Side-chain changes in a nanobody against Haloquadratum walsbyi thioredoxin

Target, thioredoxin from Haloquadratum walsbyi: MTVKLLDFYADWCGPCKTQDPILDELESDYNEVAFEKIDVDSKQDIANQYEVRSLPTVVIENDDGVVDRFIGVTQREDIETAIQQAL

Starting nanobody, numbered sequentially along the chain: QVQLQESGGGLVQAGGSLRLSCAASGSTSNIYMRGWYRQAPGKQRELVAHSFSPDNTNYADSVKGRFTISRDNAKNTVYLQMNSLKPEDTAVYYCNAAVWITPDVYEIYWGQGTQVTVSS

Folding the sequences together gives this model.
Amino acid sequence: MTVKLLDFYADWCGPCKTQDPILDELESDYNEVAFEKIDVDSKQDIANQYEVRSLPTVVIENDDGVVDRFIGVTQREDIETAIQQAL
Amino acid sequence: QVQLQESGGGLVQAGGSLRLSCAASGSTSNIYMRGWYRQAPGKQRELVAHSFSPDNTNYADSVKGRFTISRDNAKNTVYLQMNSLKPEDTAVYYCNAAVWITPDVYEIYWGQGTQVTVSS
Repeated sequence: MTVKLLDFYADWCGPCKTQDPILDELESDYNEVAFEKIDVDSKQDIANQYEVRSLPTVVIENDDGVVDRFIGVTQREDIETAIQQAL
Repeated sequence: QVQLQESGGGLVQAGGSLRLSCAASGSTSNIYMRGWYRQAPGKQRELVAHSFSPDNTNYADSVKGRFTISRDNAKNTVYLQMNSLKPEDTAVYYCNAAVWITPDVYEIYWGQGTQVTVSS
């Protein structure tokens, strides 16, 4: 399975900055996962496509579609479980 | 829940001015950010301006010096004063608000949009 993690954020979003180091650590541990940062202020089409209405939002998807979605600052353990389910 | 209603759009000649309004109602005490965005035909919605406080505002480069965001807190209303309008400013203009739900999450609310048409 090809796995993506989409990190929806905005530069003005304080909680998004709390989420960043958690995602950075996961990216270094999961070379097989494509991590994409989506700035909702410049990529509105992608934010609309995934129906993102809250920040921060993390979406995990694979070849079959969206596997899981996390709204708000989410701890490594929950995101890692979703990555494992998607692989 | 926050409800947003835009008004003030219309048809204007190039070089002209319009002022848009966005009234907020509902649970407005936790609003963190008020913004204006626009979507031209065949294009994606793009940022025009943010307001976090009266002294903390940001503008897209394409509108700097021509557009001004302002607010009237007594009316829960933000404004977009648009001067020196150009045909490329033609778009549907949307206001939004980011609301603290918890320390860890903002929720984003959108208005329905108001059409601005700038004729050459």

All structures and effects described here are computed predictions, not measurements, and real binding may differ.

Candidate 1. Tyr32→His + Phe52→Asn changes the starting nanobody, the initial reference, at two aromatic residues in CDR1 and CDR2 that rest against target Trp12. Predicted binding is much weaker. No reliable pose emerges, so new contacts cannot be assigned. Smaller, more polar side chains probably cover the tryptophan's broad indole ring poorly.

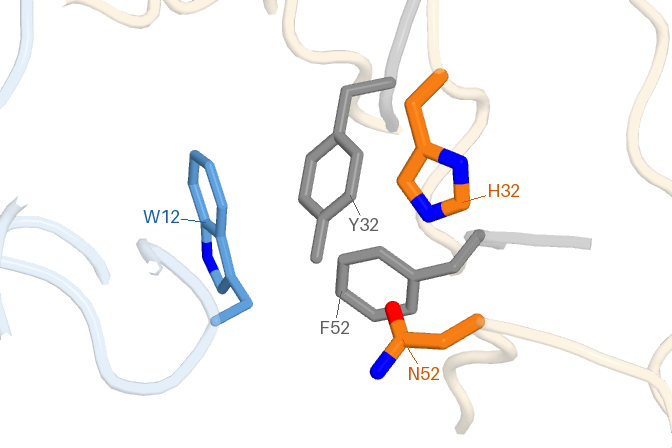
Tyr32→His + Phe52→Asn beside target Trp12, with old side chains in gray, new ones in orange and target residues in blue. Only one of the repeated predictions is pictured each time, with dashes for its possible hydrogen bonds; the text goes by what most predictions agree on, which may be fewer bonds.

Candidate 2. Phe52→Tyr + Glu107→Asp alters one Trp12 contact and a CDR3 residue that only grazes target Arg53 and Ser54. The pair weakens predicted binding. Tyr52 still meets Trp12 and Asp107 hydrogen-bonds to target Ser54, but binder Tyr32 loses contact with Trp12. The new bond may not repay the lost aromatic packing.

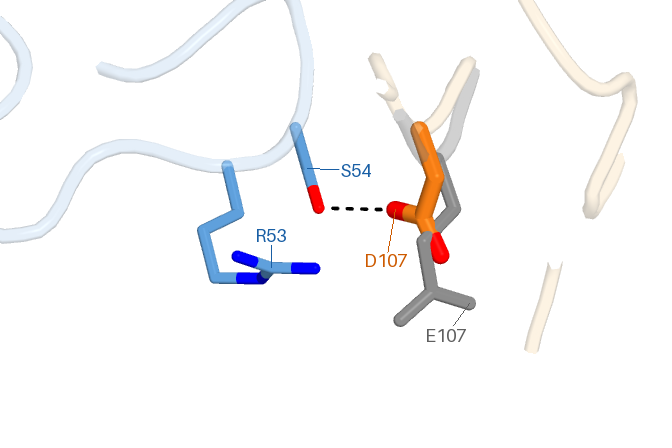
Glu107→Asp with target Arg53 and Ser54.

Candidate 3. Val105→Asn + Tyr106→Gly falls in CDR3. Val105 touches target Gly72, while Tyr106 lies against target Trp12, Cys13 and Pro15 and forms a backbone hydrogen bond with target Leu55. Binding is predicted to be far weaker, and the complex cannot be modelled with confidence. Removing a ring that spans three target residues is a plausible cause, although the polar Asn105 may contribute.

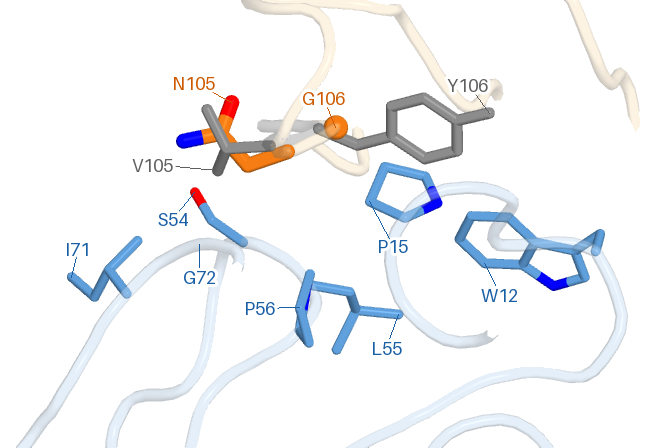
Val105→Asn + Tyr106→Gly with target Trp12, Pro15, Leu55, Gly72 and nearby residues.

Candidate 4. Phe52→Leu + Val105→Pro replaces side chains that contact target Trp12 and Gly72, respectively. The result is much weaker predicted binding, again without a dependable pose. Leucine lacks a flat aromatic face, and proline may distort CDR3 between two residues that hydrogen-bond to the target backbone. Either could be responsible.

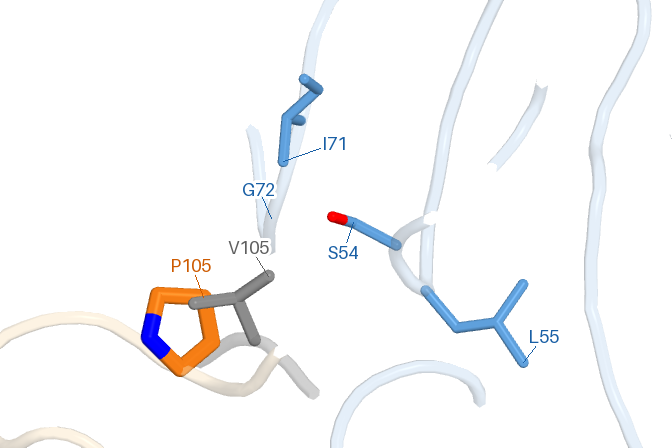
Val105→Pro, laid onto the reference pose, with target Ser54, Leu55, Ile71 and Gly72.

Candidate 5. Tyr32→His + Met33→Leu changes adjacent CDR1 residues, both in contact with target Trp12. Predicted binding is weaker. Leu33 keeps its contact, whereas His32 has no consistent partner on the target. This suggests that the smaller ring is a poor substitute for tyrosine, though an effect of leucine cannot be excluded.

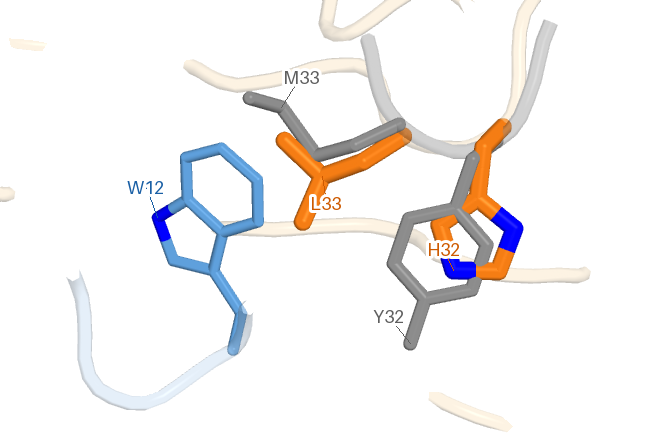
Tyr32→His + Met33→Leu with target Trp12.

Candidate 6. Asp104→Asn + Val105→Leu modifies CDR3 where Asp104 touches target Val73 and hydrogen-bonds to it backbone to backbone, and Val105 touches target Gly72. Predicted binding is stronger, and this candidate becomes the reference. Asn104 preserves both interactions, while Leu105 now reaches target Ile71 as well as Gly72. The gain could reflect wider nonpolar contact or the removal of a negative charge facing an acidic protein.

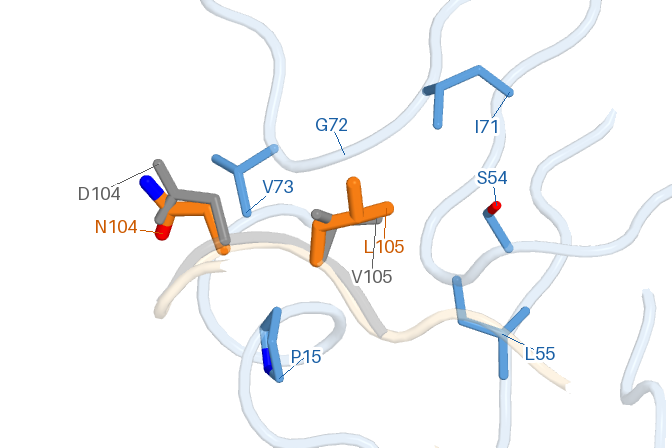
Asp104→Asn + Val105→Leu with target Ile71, Gly72, Val73 and nearby residues.

Candidate 7. Met33→Lys + Thr102→Asn combines a CDR1 position on target Trp12 with a CDR3 position that has no persistent target contact. Together they strengthen predicted binding, and both are carried forward. Lys33 lies against Trp12, and Asn102 remains uninvolved. In the framework, binder Arg45 gains a backbone hydrogen bond to target Asp45, while binder Gln44 loses a hydrogen bond to that residue. Lysine may suit the indole by offering a hydrocarbon stem and a positive tip, but its effect is not separated from that of Asn102.

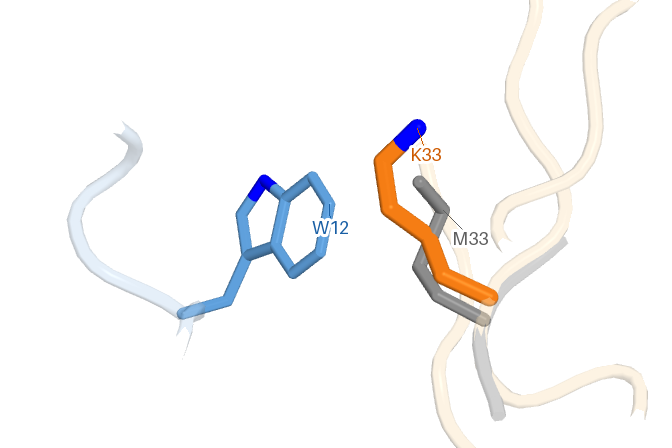
Met33→Lys with target Trp12.

Candidate 8. Lys33→Arg keeps the positive charge at a position that contacts target Trp12. Predicted binding weakens. Arg33 still touches Trp12, and binder Ile108 gains contacts with target Trp12 and Leu55, but the bond from binder Arg45 to target Asp45 disappears. The contacts give no clear explanation. Charge alone appears insufficient, and the broader guanidinium group may fit less well.

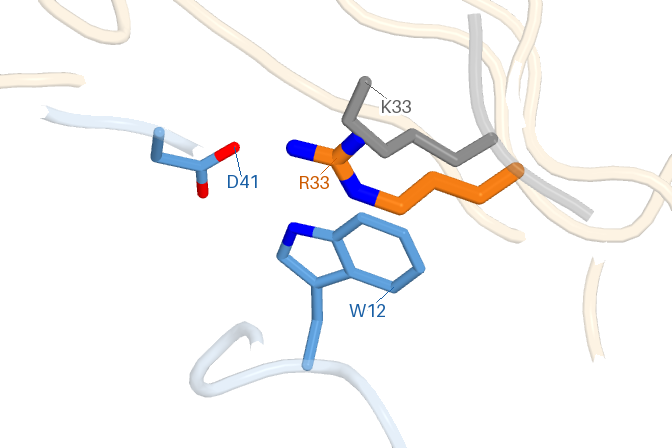
Lys33→Arg with target Trp12 and Asp41.

Candidate 9. Tyr106→Leu + Ile108→Trp changes the CDR3 ring on target Trp12, Cys13 and Pro15, along with a residue that touches target Arg53 and bonds to its backbone. The model predicts weaker binding. Leu106 retains the tyrosine's partners, and Trp108 keeps the backbone bond while spreading over target Val40 and residues Val52 to Leu55. Elsewhere, binder Tyr32 gains a hydrogen bond to the Trp12 backbone and the framework contacts shift, with binder Trp110 leaving target Gln44. The bulky Trp108 may displace the nanobody, or leucine may fill the ring's place poorly.

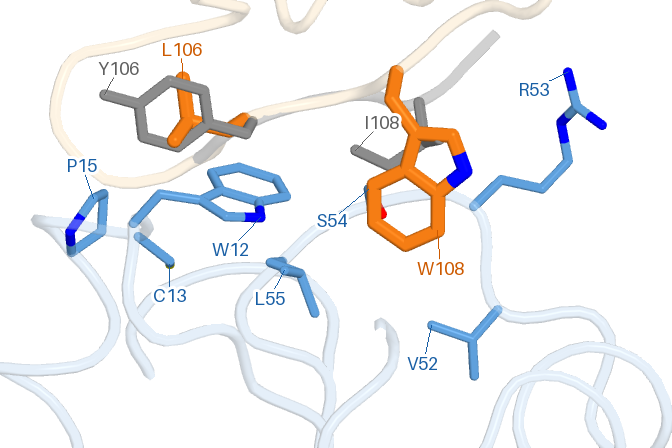
Tyr106→Leu + Ile108→Trp with target Trp12, Cys13, Pro15 and Val52 to Leu55.

Candidate 10. Tyr106→Phe removes only the hydroxyl from the ring lying against target Trp12, Cys13 and Pro15. Stronger binding is predicted, making this the new reference. Phe106 keeps those contacts and the backbone bond to target Leu55. Binder Trp100 now meets target Pro15 and binder Ile108 meets Trp12, although binder Arg45 loses its bond to target Asp45. This largely nonpolar patch probably prefers a ring without a hydroxyl that needs water or a bonding partner.

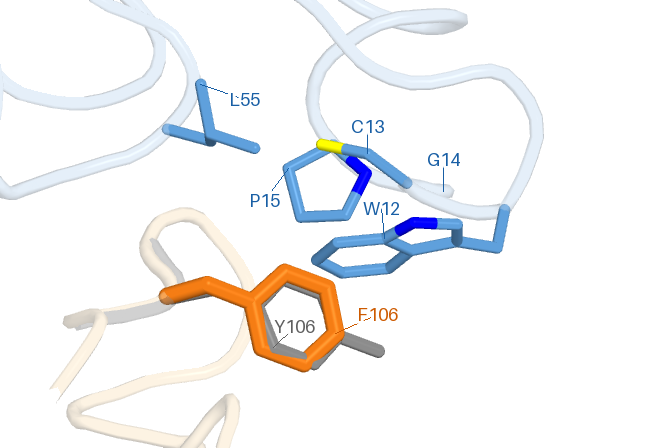
Tyr106→Phe with target Trp12, Cys13, Gly14, Pro15 and Leu55.

Candidate 11. Leu105→Val restores the starting residue where leucine touches target Ile71 and Gly72. Predicted binding is essentially unchanged, and the reference keeps leucine. Val105 contacts only Gly72, so reaching Ile71 seems to add little. This hints that Asn104 mattered more in candidate 6, although the nanobody has since changed at other positions.

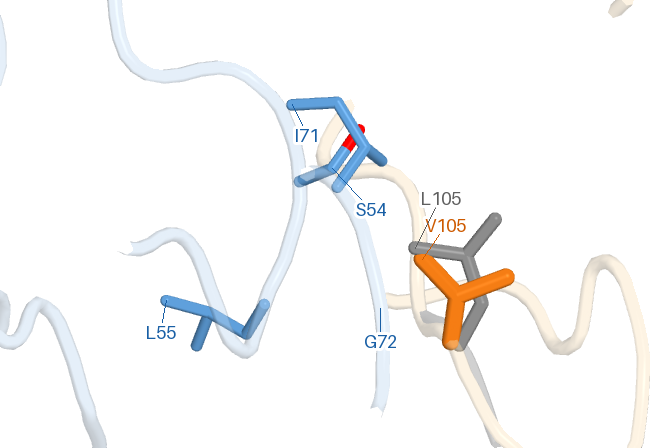
Leu105→Val with target Ser54, Leu55, Ile71 and Gly72.

Candidate 12. Tyr32→His + Lys33→Leu replaces two CDR1 side chains that contact target Trp12. Predicted binding becomes far weaker. His32 only brushes the indole, while Leu33 stays against it and binder Ile108 picks up target Leu55. The same two residues cost less in candidate 5, perhaps because leucine there replaces methionine and here removes a more favorable lysine.

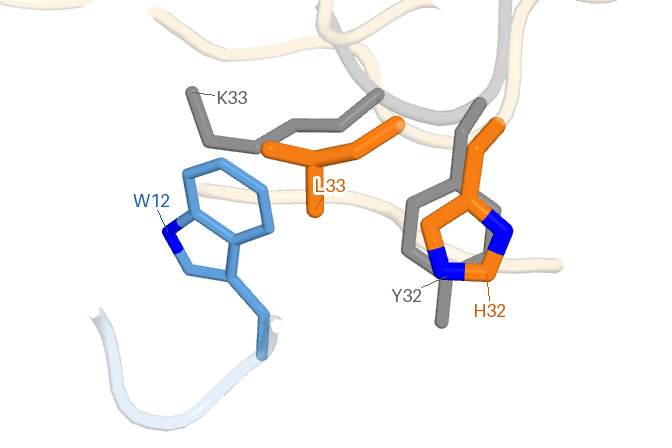
Tyr32→His + Lys33→Leu with target Trp12.

Candidate 13. Asn104→Ile + Phe106→Ile puts branched aliphatic side chains at the CDR3 positions facing target Val73 and the Trp12, Cys13 and Pro15 patch. This gives weaker predicted binding. Both isoleucines retain their predecessors' partners and backbone bonds. Binder Ile108 trades side-chain contact with target Arg53 for Leu55, and binder Tyr32 bonds to the Trp12 backbone. These contacts do not account for the decline. A ring may fit better at 106, or branching next to the backbone may strain the loop.

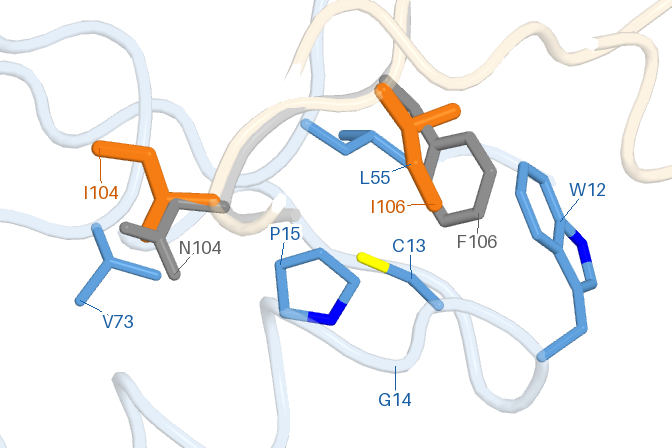
Asn104→Ile + Phe106→Ile with target Trp12, Cys13, Gly14, Pro15, Leu55 and Val73.

Candidate 14. Ile108→Gly removes a CDR3 side chain that rests on target Trp12 and Arg53, at a position that also bonds to the Arg53 backbone. Binding is much weaker in the prediction. The hydrogen bond survives, but both packing contacts vanish. The backbone bond thus appears insufficient without a side chain to fill the space, and glycine may also loosen the loop.

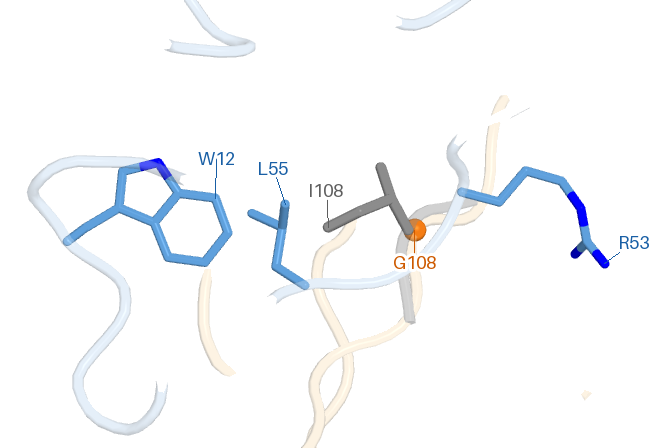
Ile108→Gly with target Trp12, Arg53 and Leu55.

Candidate 15. Tyr32→Trp + Ile108→Leu enlarges a CDR1 ring on target Trp12 and reshapes the CDR3 side chain on target Trp12 and Arg53. Predicted binding is weaker than for the reference. Both new residues keep the earlier interactions, and Leu108 adds target Leu55. No lost contact explains the result, so one or both shapes may simply fit less well.

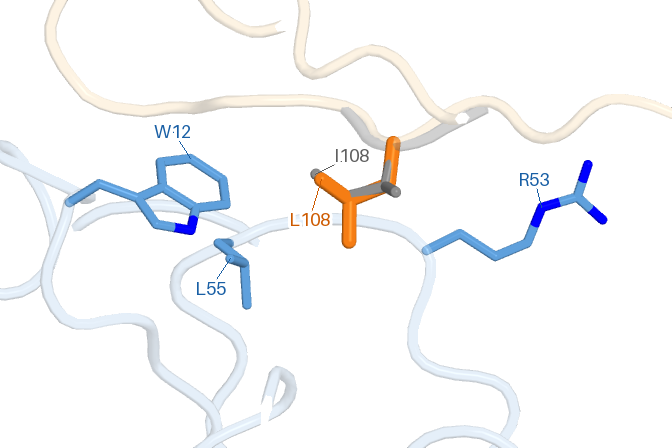
Ile108→Leu with target Trp12, Arg53 and Leu55.

Candidate 16. Lys33→Phe + Phe52→Trp introduces larger side chains at CDR1 and CDR2 positions that both touch target Trp12. The outcome is far weaker predicted binding. Trp52 stays on the indole, but Phe33 makes no lasting target contact. Binder Trp100 leaves target Pro15, while binder Ile108 gains target Leu55. Crowding around Trp12, loss of the lysine's charge, or both may be responsible.

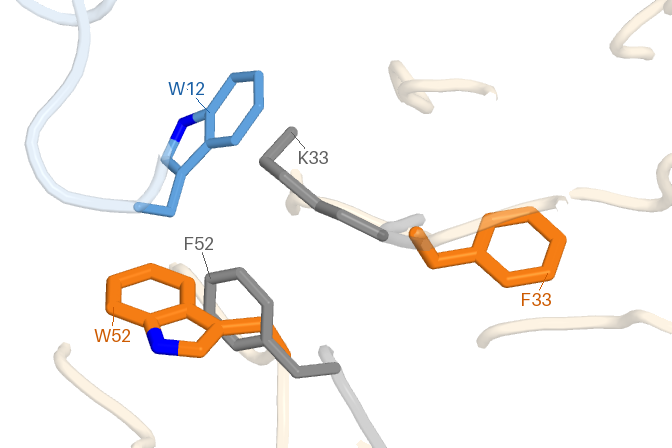
Lys33→Phe + Phe52→Trp with target Trp12.

The best design overall is candidate 10, which carries Met33→Lys + Thr102→Asn + Asp104→Asn + Val105→Leu + Tyr106→Phe. Its interface is modelled with confidence, and its predicted binding is much stronger than that of the starting nanobody.

Final nanobody: QVQLQESGGGLVQAGGSLRLSCAASGSTSNIYKRGWYRQAPGKQRELVAHSFSPDNTNYADSVKGRFTISRDNAKNTVYLQMNSLKPEDTAVYYCNAAVWINPNLFEIYWGQGTQVTVSS

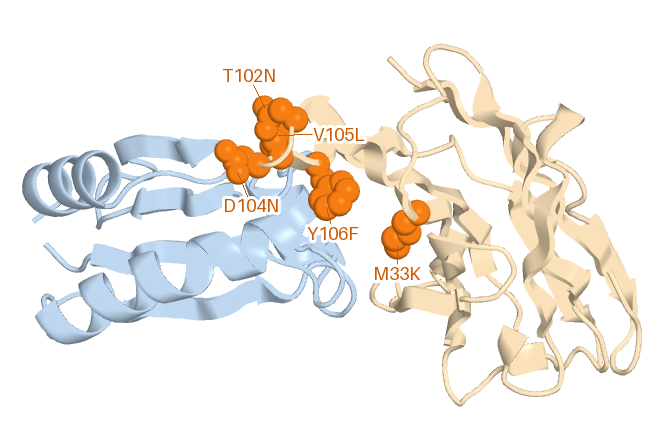
The final complex, with the target in pale blue, the nanobody in pale orange and side chains that differ from the start as orange spheres.

The predictions favor a binder that surrounds target Trp12, here with Tyr32, Lys33, Phe52, Ala98, Phe106 and Ile108. At binder position 106, phenylalanine is preferred to tyrosine and also covers target Cys13 and Pro15, with binder Trp100 joining it on Pro15. Position 108 needs a side chain that packs, and isoleucine does best among those tried. Lysine is preferred to arginine at 33. Tyr32 and Phe52 seem worth keeping, though both are only changed alongside other residues.

Binder positions 104, 106 and 108 anchor CDR3 through backbone hydrogen bonds to target Val73, Leu55 and Arg53, respectively. Neutral asparagine appears to suit 104, and either leucine or valine serves at 105. The framework adds untested support: binder Tyr37 bonds to target Asp41, binder Gln44 touches target Asp45, and binder Arg45 and Trp110 touch target Gln44.

The predictions disfavor glycine at 108 and the combinations containing histidine at 32, glycine or aliphatic residues at 106, asparagine or proline at 105, or larger rings around Trp12. Close fit appears to matter more to this target than added bulk or extra contacts.